The target is an mRNA interferase from Candidatus Nomurabacteria.

Target sequence: MLQKDIYWANLNPTKGKEQKGKRPVVIISGNTMNRNLGVFIICPISSKIKNYAGCVKLEKNKTNNLTENSEIITFQIRTIAKERMIKKIGEITEEQLKEIFYSLNEVLYY

Starting minibinder sequence: MSLEEFFRSPEGTRAFLAAFQEFADDLREVIRLRAEGASPEEQRAAREAARRAWERVKPFMRDN

Predicted starting complex, target first:
Amino acid sequence: MLQKDIYWANLNPTKGKEQKGKRPVVIISGNTMNRNLGVFIICPISSKIKNYAGCVKLEKNKTNNLTENSEIITFQIRTIAKERMIKKIGEITEEQLKEIFYSLNEVLYY
Amino acid sequence: MSLEEFFRSPEGTRAFLAAFQEFADDLREVIRLRAEGASPEEQRAAREAARRAWERVKPFMRDN
């Protein structure tokens, strides 16, 4: 499981307004962290496109293997236990990873 | 100290996860205050807290 991978994951029960249930997620944590921690740092992916600040568009294609055009919800960045990862779907590009970090900076510095 | 060495220690792992949780909480507060239309001063203070927390975790997010 590598940085930029998209996985189906079981986002454990939250009572909050964040994404829950089985969802695509993208791994944001670096591979050194991925090798050494019992968790990943991820952002959820949603097909309900809202175009909020802190989201990155993700058009479906053969690389990400998504079934619908989606957005990466960067402000919902969180940890998830490795055991909640179900199946690799695809991956994002290095450029899209940079867009995620840019999106976070935009929220933090706006 | 290398990132590998840092993350092998229980202390390093614990410190990073605590710092990341602080960042995640601060980021959610920024989003909440923005959605509620909080005062410009409150929103600025929240962003500054989140930025400081992000700077503590950002070096560990890279893989070089």

Nothing here has been tested in an assay, and all structures and effects on binding are a model's predictions.

The first mutant carries Glu4Asp, Trp54Gln and Arg56Lys, and it is predicted to bind much worse than the starting design. In the binder's third helix, Trp54 lies against the target's Phe101 and Leu108. Glutamine keeps Leu108 and adds a hydrogen bond to the target's Asn105, but gives up Phe101, probably a poor exchange on so hydrophobic a surface. Asp4 preserves a salt bridge to the target's Arg35, and position 56 has no lasting contact either way. The starting design remains the running best.

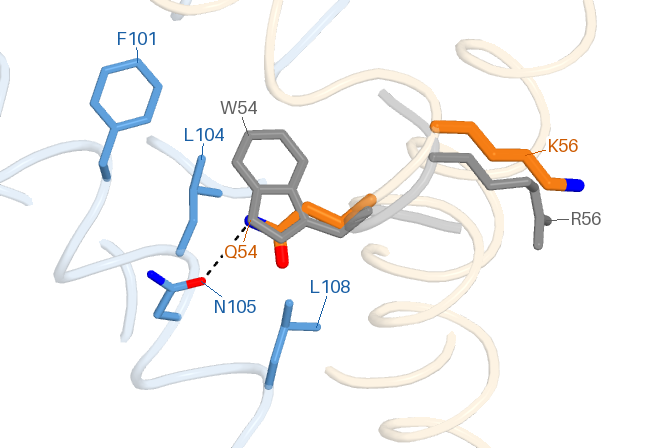
Trp54Gln and Arg56Lys near the target's Phe101, Leu104, Asn105 and Leu108, with old side chains gray, new ones orange and target residues blue. The close-ups each come from a single predicted structure, whose polar contacts are dashed; the text goes by what most predictions agree on, which may be fewer bonds.

With Glu4Asp, Arg51Gln and Met61Phe, the modelled interface improves. Met61, in the third helix, touches the target's Ile28, Ile41 and Phe101. Phenylalanine keeps these and also reaches Ser29 and Met33, suggesting that a broad ring fills this largely nonpolar site more completely. Gln51 retains arginine's hydrogen bond to the backbone of the target's Leu108, and Asp4 keeps the salt bridge. The gain cannot be assigned to one mutation, and all three are carried into the new running best.

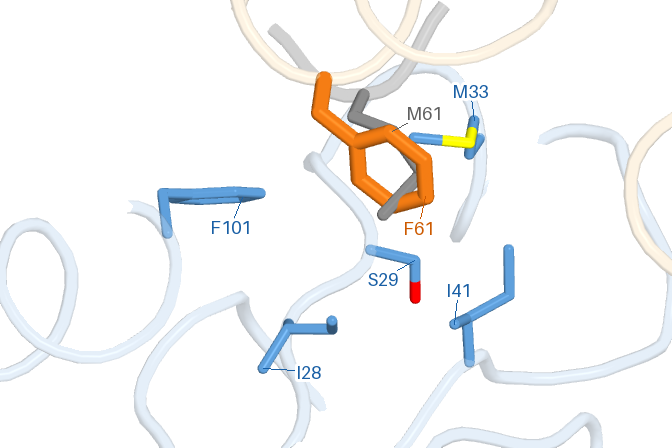
Met61Phe among the target's Ile28, Ser29, Met33, Ile41 and Phe101.

Leu3Ile with Arg47Glu has a neutral predicted effect. Either side chain at position 3, in the first helix, rests on the target's Thr32. Position 47, in the third helix, only grazes the target around Leu108, which may be why reversing its charge matters so little. Neither mutation is kept.

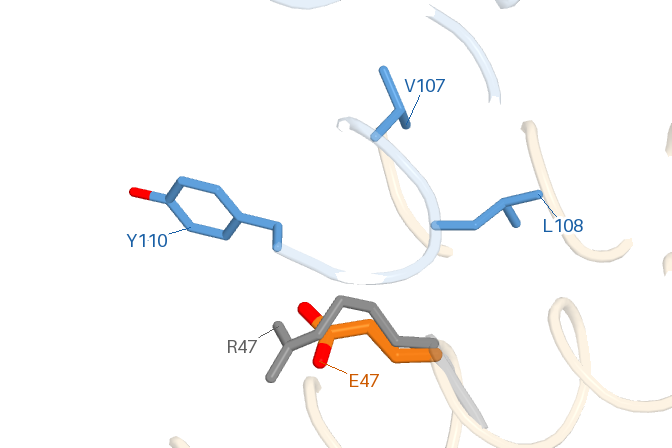
Arg47Glu beside the target's Val107, Leu108 and Tyr110.

Combining Phe7Asp, Leu27Ile and Phe61Val makes the modelled interface deteriorate sharply. Phe7, in the first helix, covers the target's Met33, Asn36 and Leu37, whereas the small, charged aspartate finds no stable partner. Val61 gains a backbone hydrogen bond to the target's Gln3 but no longer reaches Ser29 or Met33. Ile27 keeps leucine's contacts with the target's Phe75 and Val107, so the two lost rings are the likelier cause.

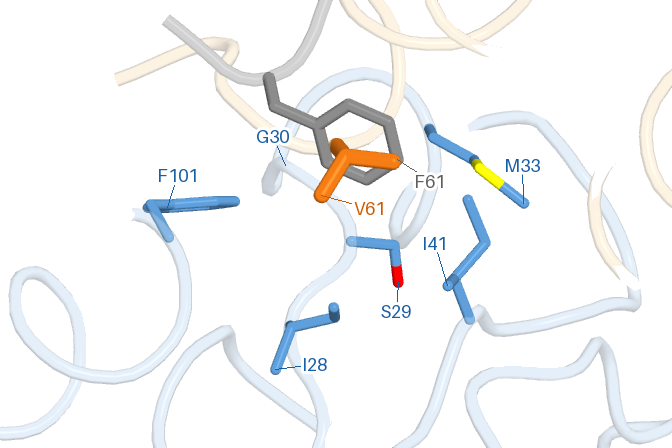
Phe61Val with the target's Ile28, Ser29, Gly30, Met33, Ile41 and Phe101.

Leu27Phe and Arg28Leu, neighbours in the second helix, together have a strongly negative predicted effect. Phe27 extends leucine's contacts to the target's Leu104 and Leu108. Leu28, however, cannot make arginine's hydrogen bond to the backbone of the target's Gln76, and it only brushes Phe75. The lost polar contact may be responsible, or the larger ring may crowd its site.

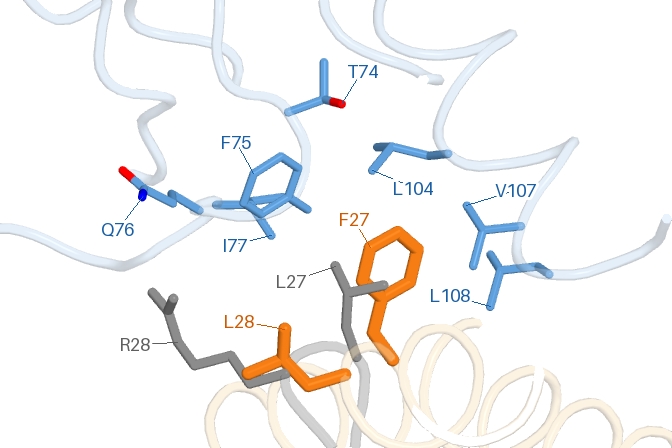
Leu27Phe and Arg28Leu facing target residues including Phe75, Gln76, Leu104, Val107 and Leu108.

A mutant with Phe7Gln, Arg8Glu and Arg28Met is predicted to bind far worse than the running best. Gln7 leaves the target's Met33, Asn36 and Leu37 without the ring that covered them, and Glu8 loses arginine's faint contact with Asn36. The binder's Thr13 and Phe16 also come away from Leu37. Met28 is long and flexible like arginine, but lacks the hydrogen-bond donors to engage the target's Gln76 backbone. Losses at both sites probably contribute.

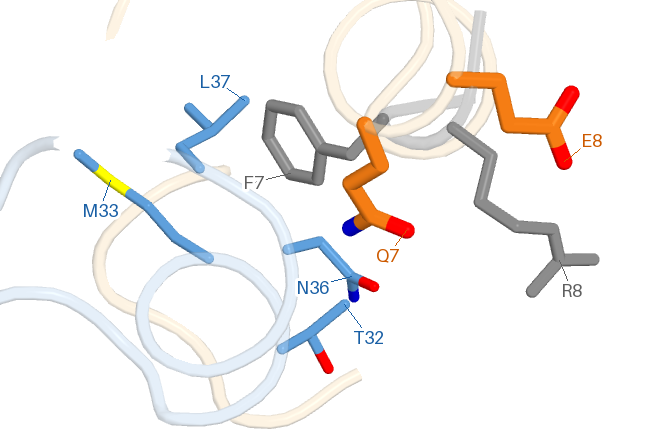
Phe7Gln and Arg8Glu near the target's Thr32, Met33, Asn36 and Leu37.

For Phe7Tyr with Phe60Trp, the predicted effect is strongly negative. Tyrosine adds only a hydroxyl, yet it retains just a marginal contact with the target's Leu37. Trp60, in the third helix, now lies on the target's Met33 and Leu37, previously partners of Phe7, and forms a backbone hydrogen bond with Gly30. The hydroxyl may be unwelcome, or the bulky tryptophan may displace the ring at position 7.

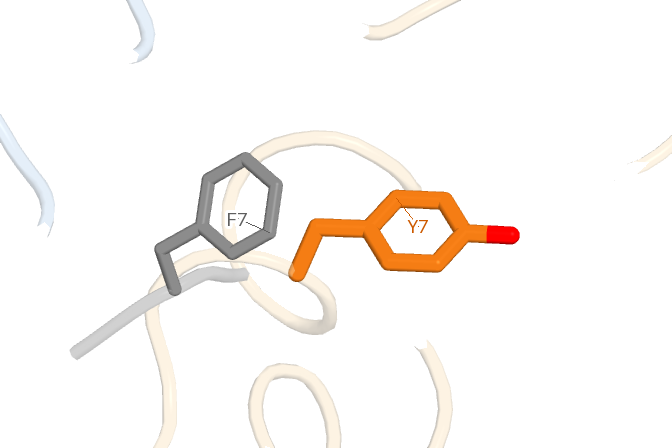
Phe7Tyr, with the old binder laid onto the new pose and no target residue close enough to be drawn.

The modelled interface deteriorates with Arg47Lys, Gln51Asn and Asn64Gly. Asn51 still touches the target's Tyr109 but loses both its packing against Leu108 and the hydrogen bond to that residue's backbone, plausibly because it is one carbon shorter than glutamine. At the binder's C-terminus, Gly64 has only glancing contacts where asparagine rested on the target's Gly30. Lys47 gains a hydrogen bond to the backbone of the target's Tyr110, which does not appear to compensate.

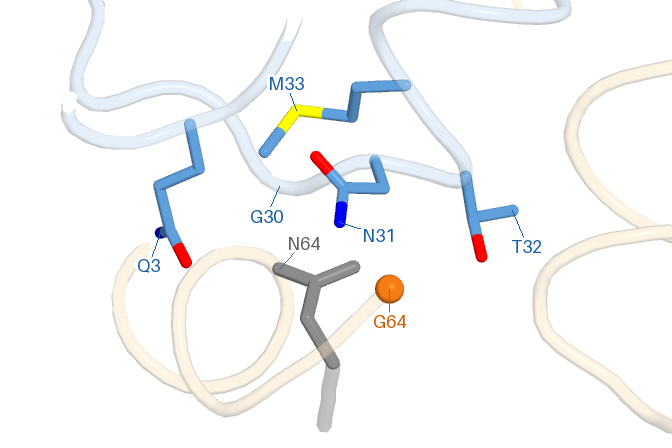
Asn64Gly near the target's Gln3, Gly30, Asn31, Thr32 and Met33.

Arg34Trp with Gln51Leu is predicted to bind much worse. The binder cannot be placed reliably on the target, so there are no new contacts to interpret. In the running best, Arg34 in the second helix and Gln51 hydrogen-bond to the backbone of the target's Val107 and Leu108, respectively. Both give way to largely hydrophobic side chains, but whether polarity or shape is the problem remains unclear.

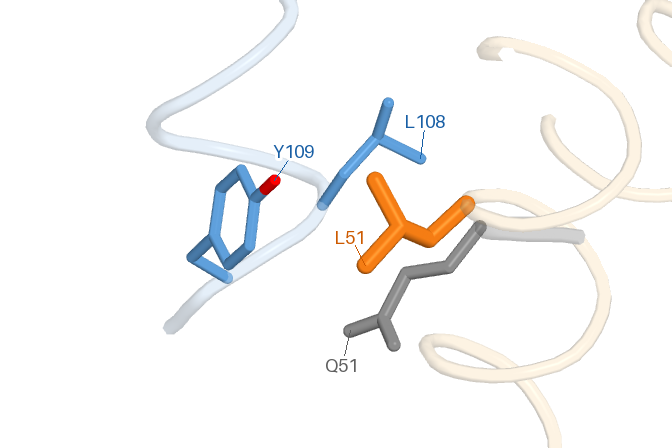
Gln51Leu beside the target's Leu108 and Tyr109.

Pairing Thr13Trp with Gln51Met has a negative predicted effect. Trp13, in the second helix, meets the target's Leu37 just as threonine does, gaining no partner for its extra bulk. Met51 preserves the contacts with the target's Leu108 and Tyr109 but cannot donate the hydrogen bond. Taken with the asparagine and leucine mutants, this suggests that position 51 needs both reach and a donor group.

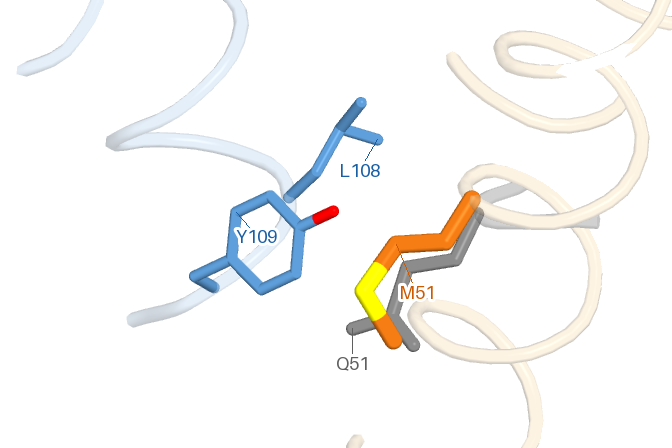
Gln51Met against the target's Leu108 and Tyr109.

With Ala15Gln, Ile31Val and Trp54His, the modelled interface deteriorates greatly. Histidine is aromatic, but smaller and more polar than tryptophan, and it holds the target's Leu108 while losing Phe101. The binder's neighbouring Glu55 also loses its hydrogen bond to the target's Tyr109. In the second helix, Val31 keeps the target's Phe75 and adds Val107, while position 15 stays out of the interface. Position 54 is therefore the main suspect.

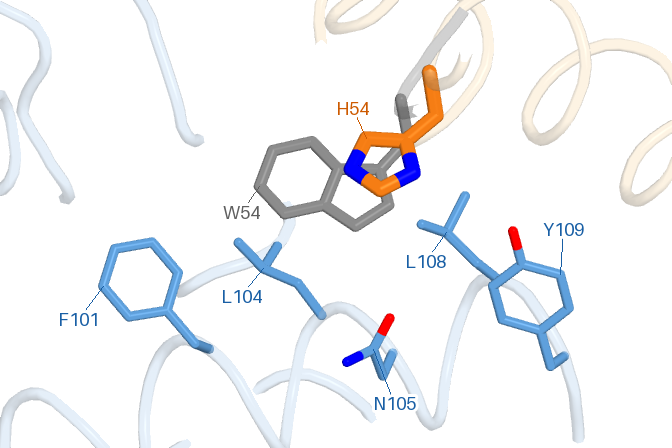
Trp54His with the target's Phe101, Leu104, Asn105, Leu108 and Tyr109.

The mutant bearing Val30Tyr and Phe60Tyr is predicted to bind better. Both positions are peripheral: before and after, residue 30 in the second helix only skims the target's Val107, and residue 60 its Met33. These contacts do not explain the gain. Elsewhere, the binder's Phe23 and Trp54 pick up the target's Leu104 and Arg47 settles against Leu108, hinting at a closer fit along that target helix, although Arg34 loses its hydrogen bond. Both tyrosines are carried forward in the new running best.

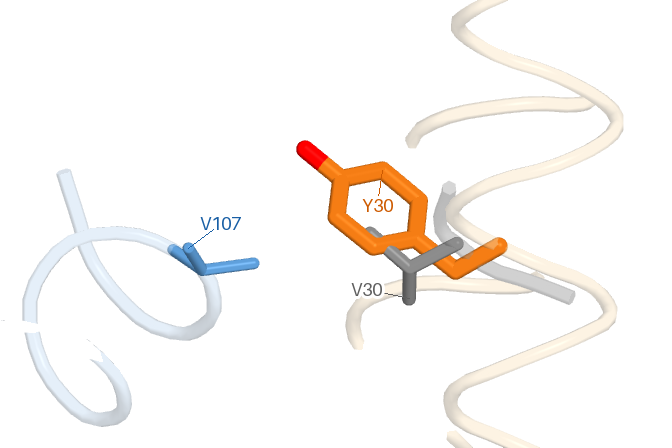
Val30Tyr next to the target's Val107.

On this background, Phe7Gln and Phe61Val give a negative predicted effect. Phe7 spans the target's Thr32, Met33, Asn36 and Leu37, of which glutamine keeps only Thr32. Val61 still meets the target's Ile28, Ile41 and Phe101 and gains a backbone hydrogen bond with Gly30, but it too lets go of Met33. Removing two rings from around the same methionine is a plausible source of the loss.

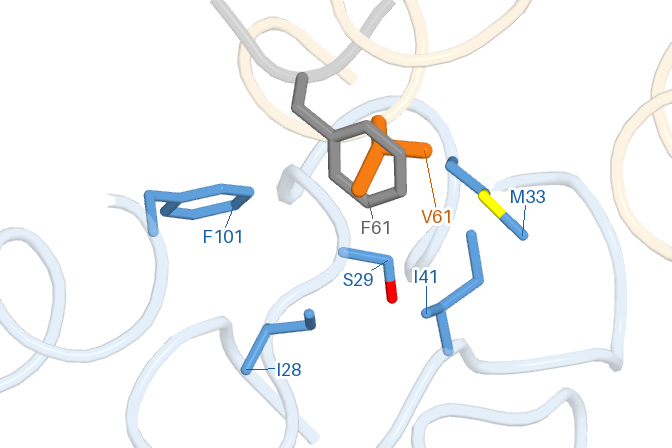
Phe61Val among the target's Ile28, Ser29, Met33, Ile41 and Phe101.

Ile31Val, Trp54Gln and Arg62Ser yield a mutant predicted to bind far worse. In the running best, Trp54 reaches the target's Phe101, Leu104, Leu108 and Tyr109. Glutamine retains only Leu108, and its hydrogen bond to Asn105 again seems a poor substitute for a wide nonpolar face. Val31 still touches the target's Phe75, and position 62 has no persistent contact as either residue.

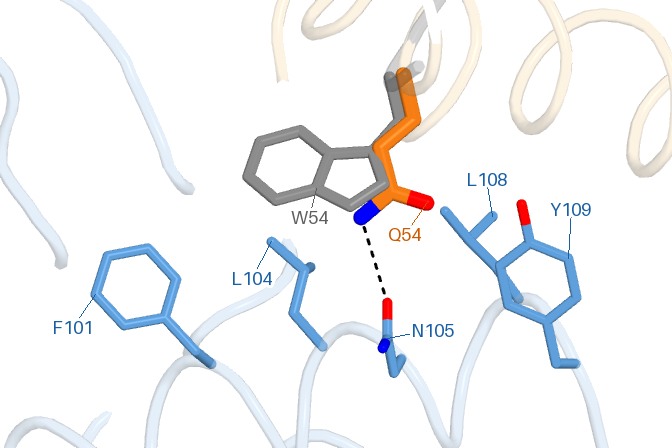
Trp54Gln facing the target's Phe101, Leu104, Asn105, Leu108 and Tyr109.

The modelled interface deteriorates severely under Asp4Gln, Phe20Asn and Arg28Thr. Phe20, in the second helix, lies across the target's Ile41, Ile77, Arg78 and Thr79, whereas asparagine keeps only Ile41 and a hydrogen bond to Thr79. The neutral Gln4 gives up the salt bridge to the target's Arg35, and Thr28 the one that arginine makes with the target's Glu18 in the running best. Any of these losses could matter, and they cannot be separated here.

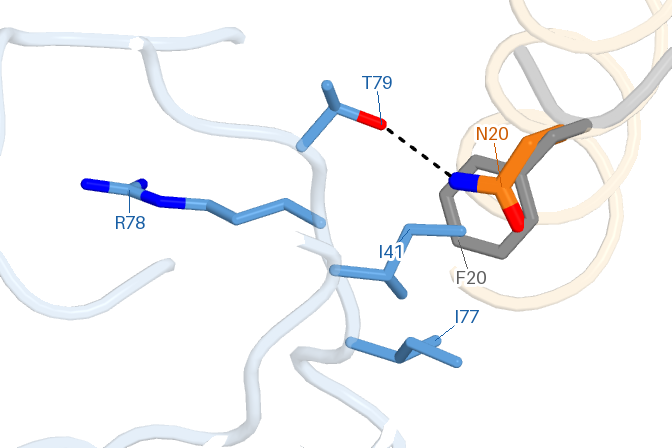
Phe20Asn near the target's Ile41, Ile77, Arg78 and Thr79.

For Ala15Gln, Ile31Val and Trp54Gln, the predicted effect is negative. Gln54 once more trades the target's Phe101, Leu104 and Tyr109 for a hydrogen bond to Asn105, while Val31 keeps Phe75 and Gln15 makes no lasting contact. The setback is milder than when Arg62Ser took the place of Ala15Gln, a difference the contacts do not explain. Since both mutants include Ile31Val, a cost from that mutation cannot be excluded.

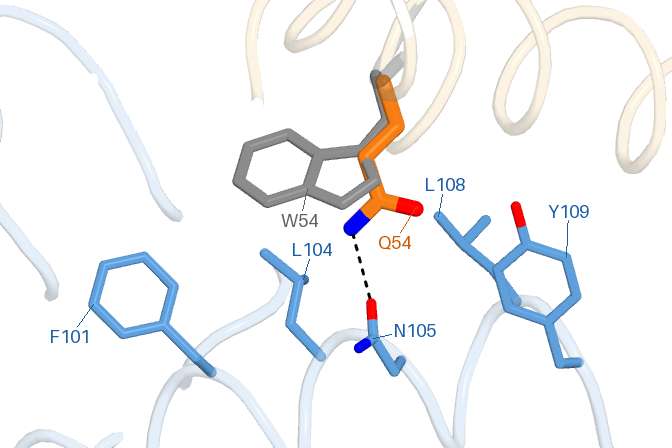
Trp54Gln with the target's Phe101, Leu104, Asn105, Leu108 and Tyr109.

A mutant combining Phe20Leu and Arg47Lys is predicted to bind much worse. Leucine is hydrophobic, yet it keeps only the target's Ile41 and loses Ile77, Arg78 and Thr79. Lys47 maintains the contact with the target's Leu108 and adds Tyr109, so position 20 is the likelier cause. Together with the asparagine mutant, this suggests that the site needs the breadth of a ring as well as nonpolar character.

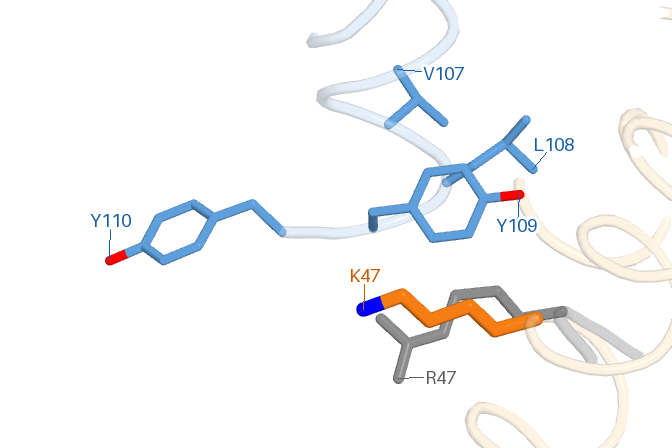
Arg47Lys beside the target's Val107, Leu108, Tyr109 and Tyr110.

The best design overall carries Glu4Asp, Val30Tyr, Arg51Gln, Phe60Tyr and Met61Phe. It is predicted to bind better than the starting design, and its interface is modelled with confidence.

Final sequence: MSLDEFFRSPEGTRAFLAAFQEFADDLREYIRLRAEGASPEEQRAAREAAQRAWERVKPYFRDN

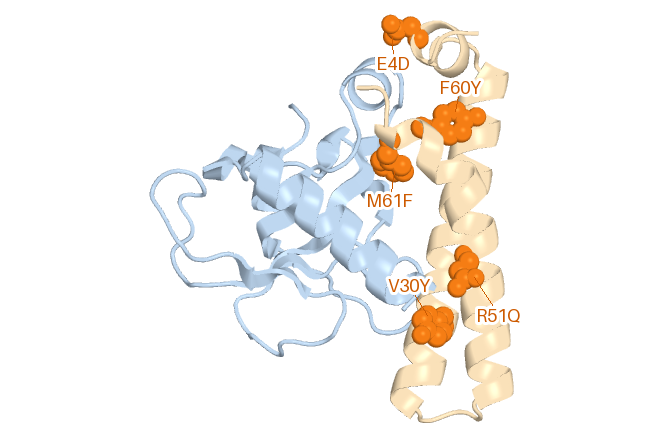
The whole final complex, with the target pale blue, the binder pale orange and the side chains that differ from the start as orange spheres.

Although the mutations were always made in groups, the predictions consistently favor large aromatic side chains at four binder positions. Phe7 covers the target's Met33 and Leu37, Phe20 spans Ile41 and Ile77 to Thr79, Trp54 lies along Phe101, Leu104, Leu108 and Tyr109, and Phe61 sits among Ile28, Met33, Ile41 and Phe101. The binder's Phe16, Phe23, Leu27 and Ile31 extend this nonpolar surface.

Around it, the predictions favor an acidic residue at position 4 for the target's Arg35, arginine at 28 near the target's Glu18, and a long hydrogen-bond donor such as glutamine at 51 for the target's Leu108 backbone. Tyrosines suit the peripheral positions 30 and 60 as a pair, and positions 3 and 47 appear to tolerate some change. The predictions argue against shrinking the four aromatic anchors or making them polar, even in return for a new hydrogen bond, and against hydrophobic replacements at positions 28 and 51.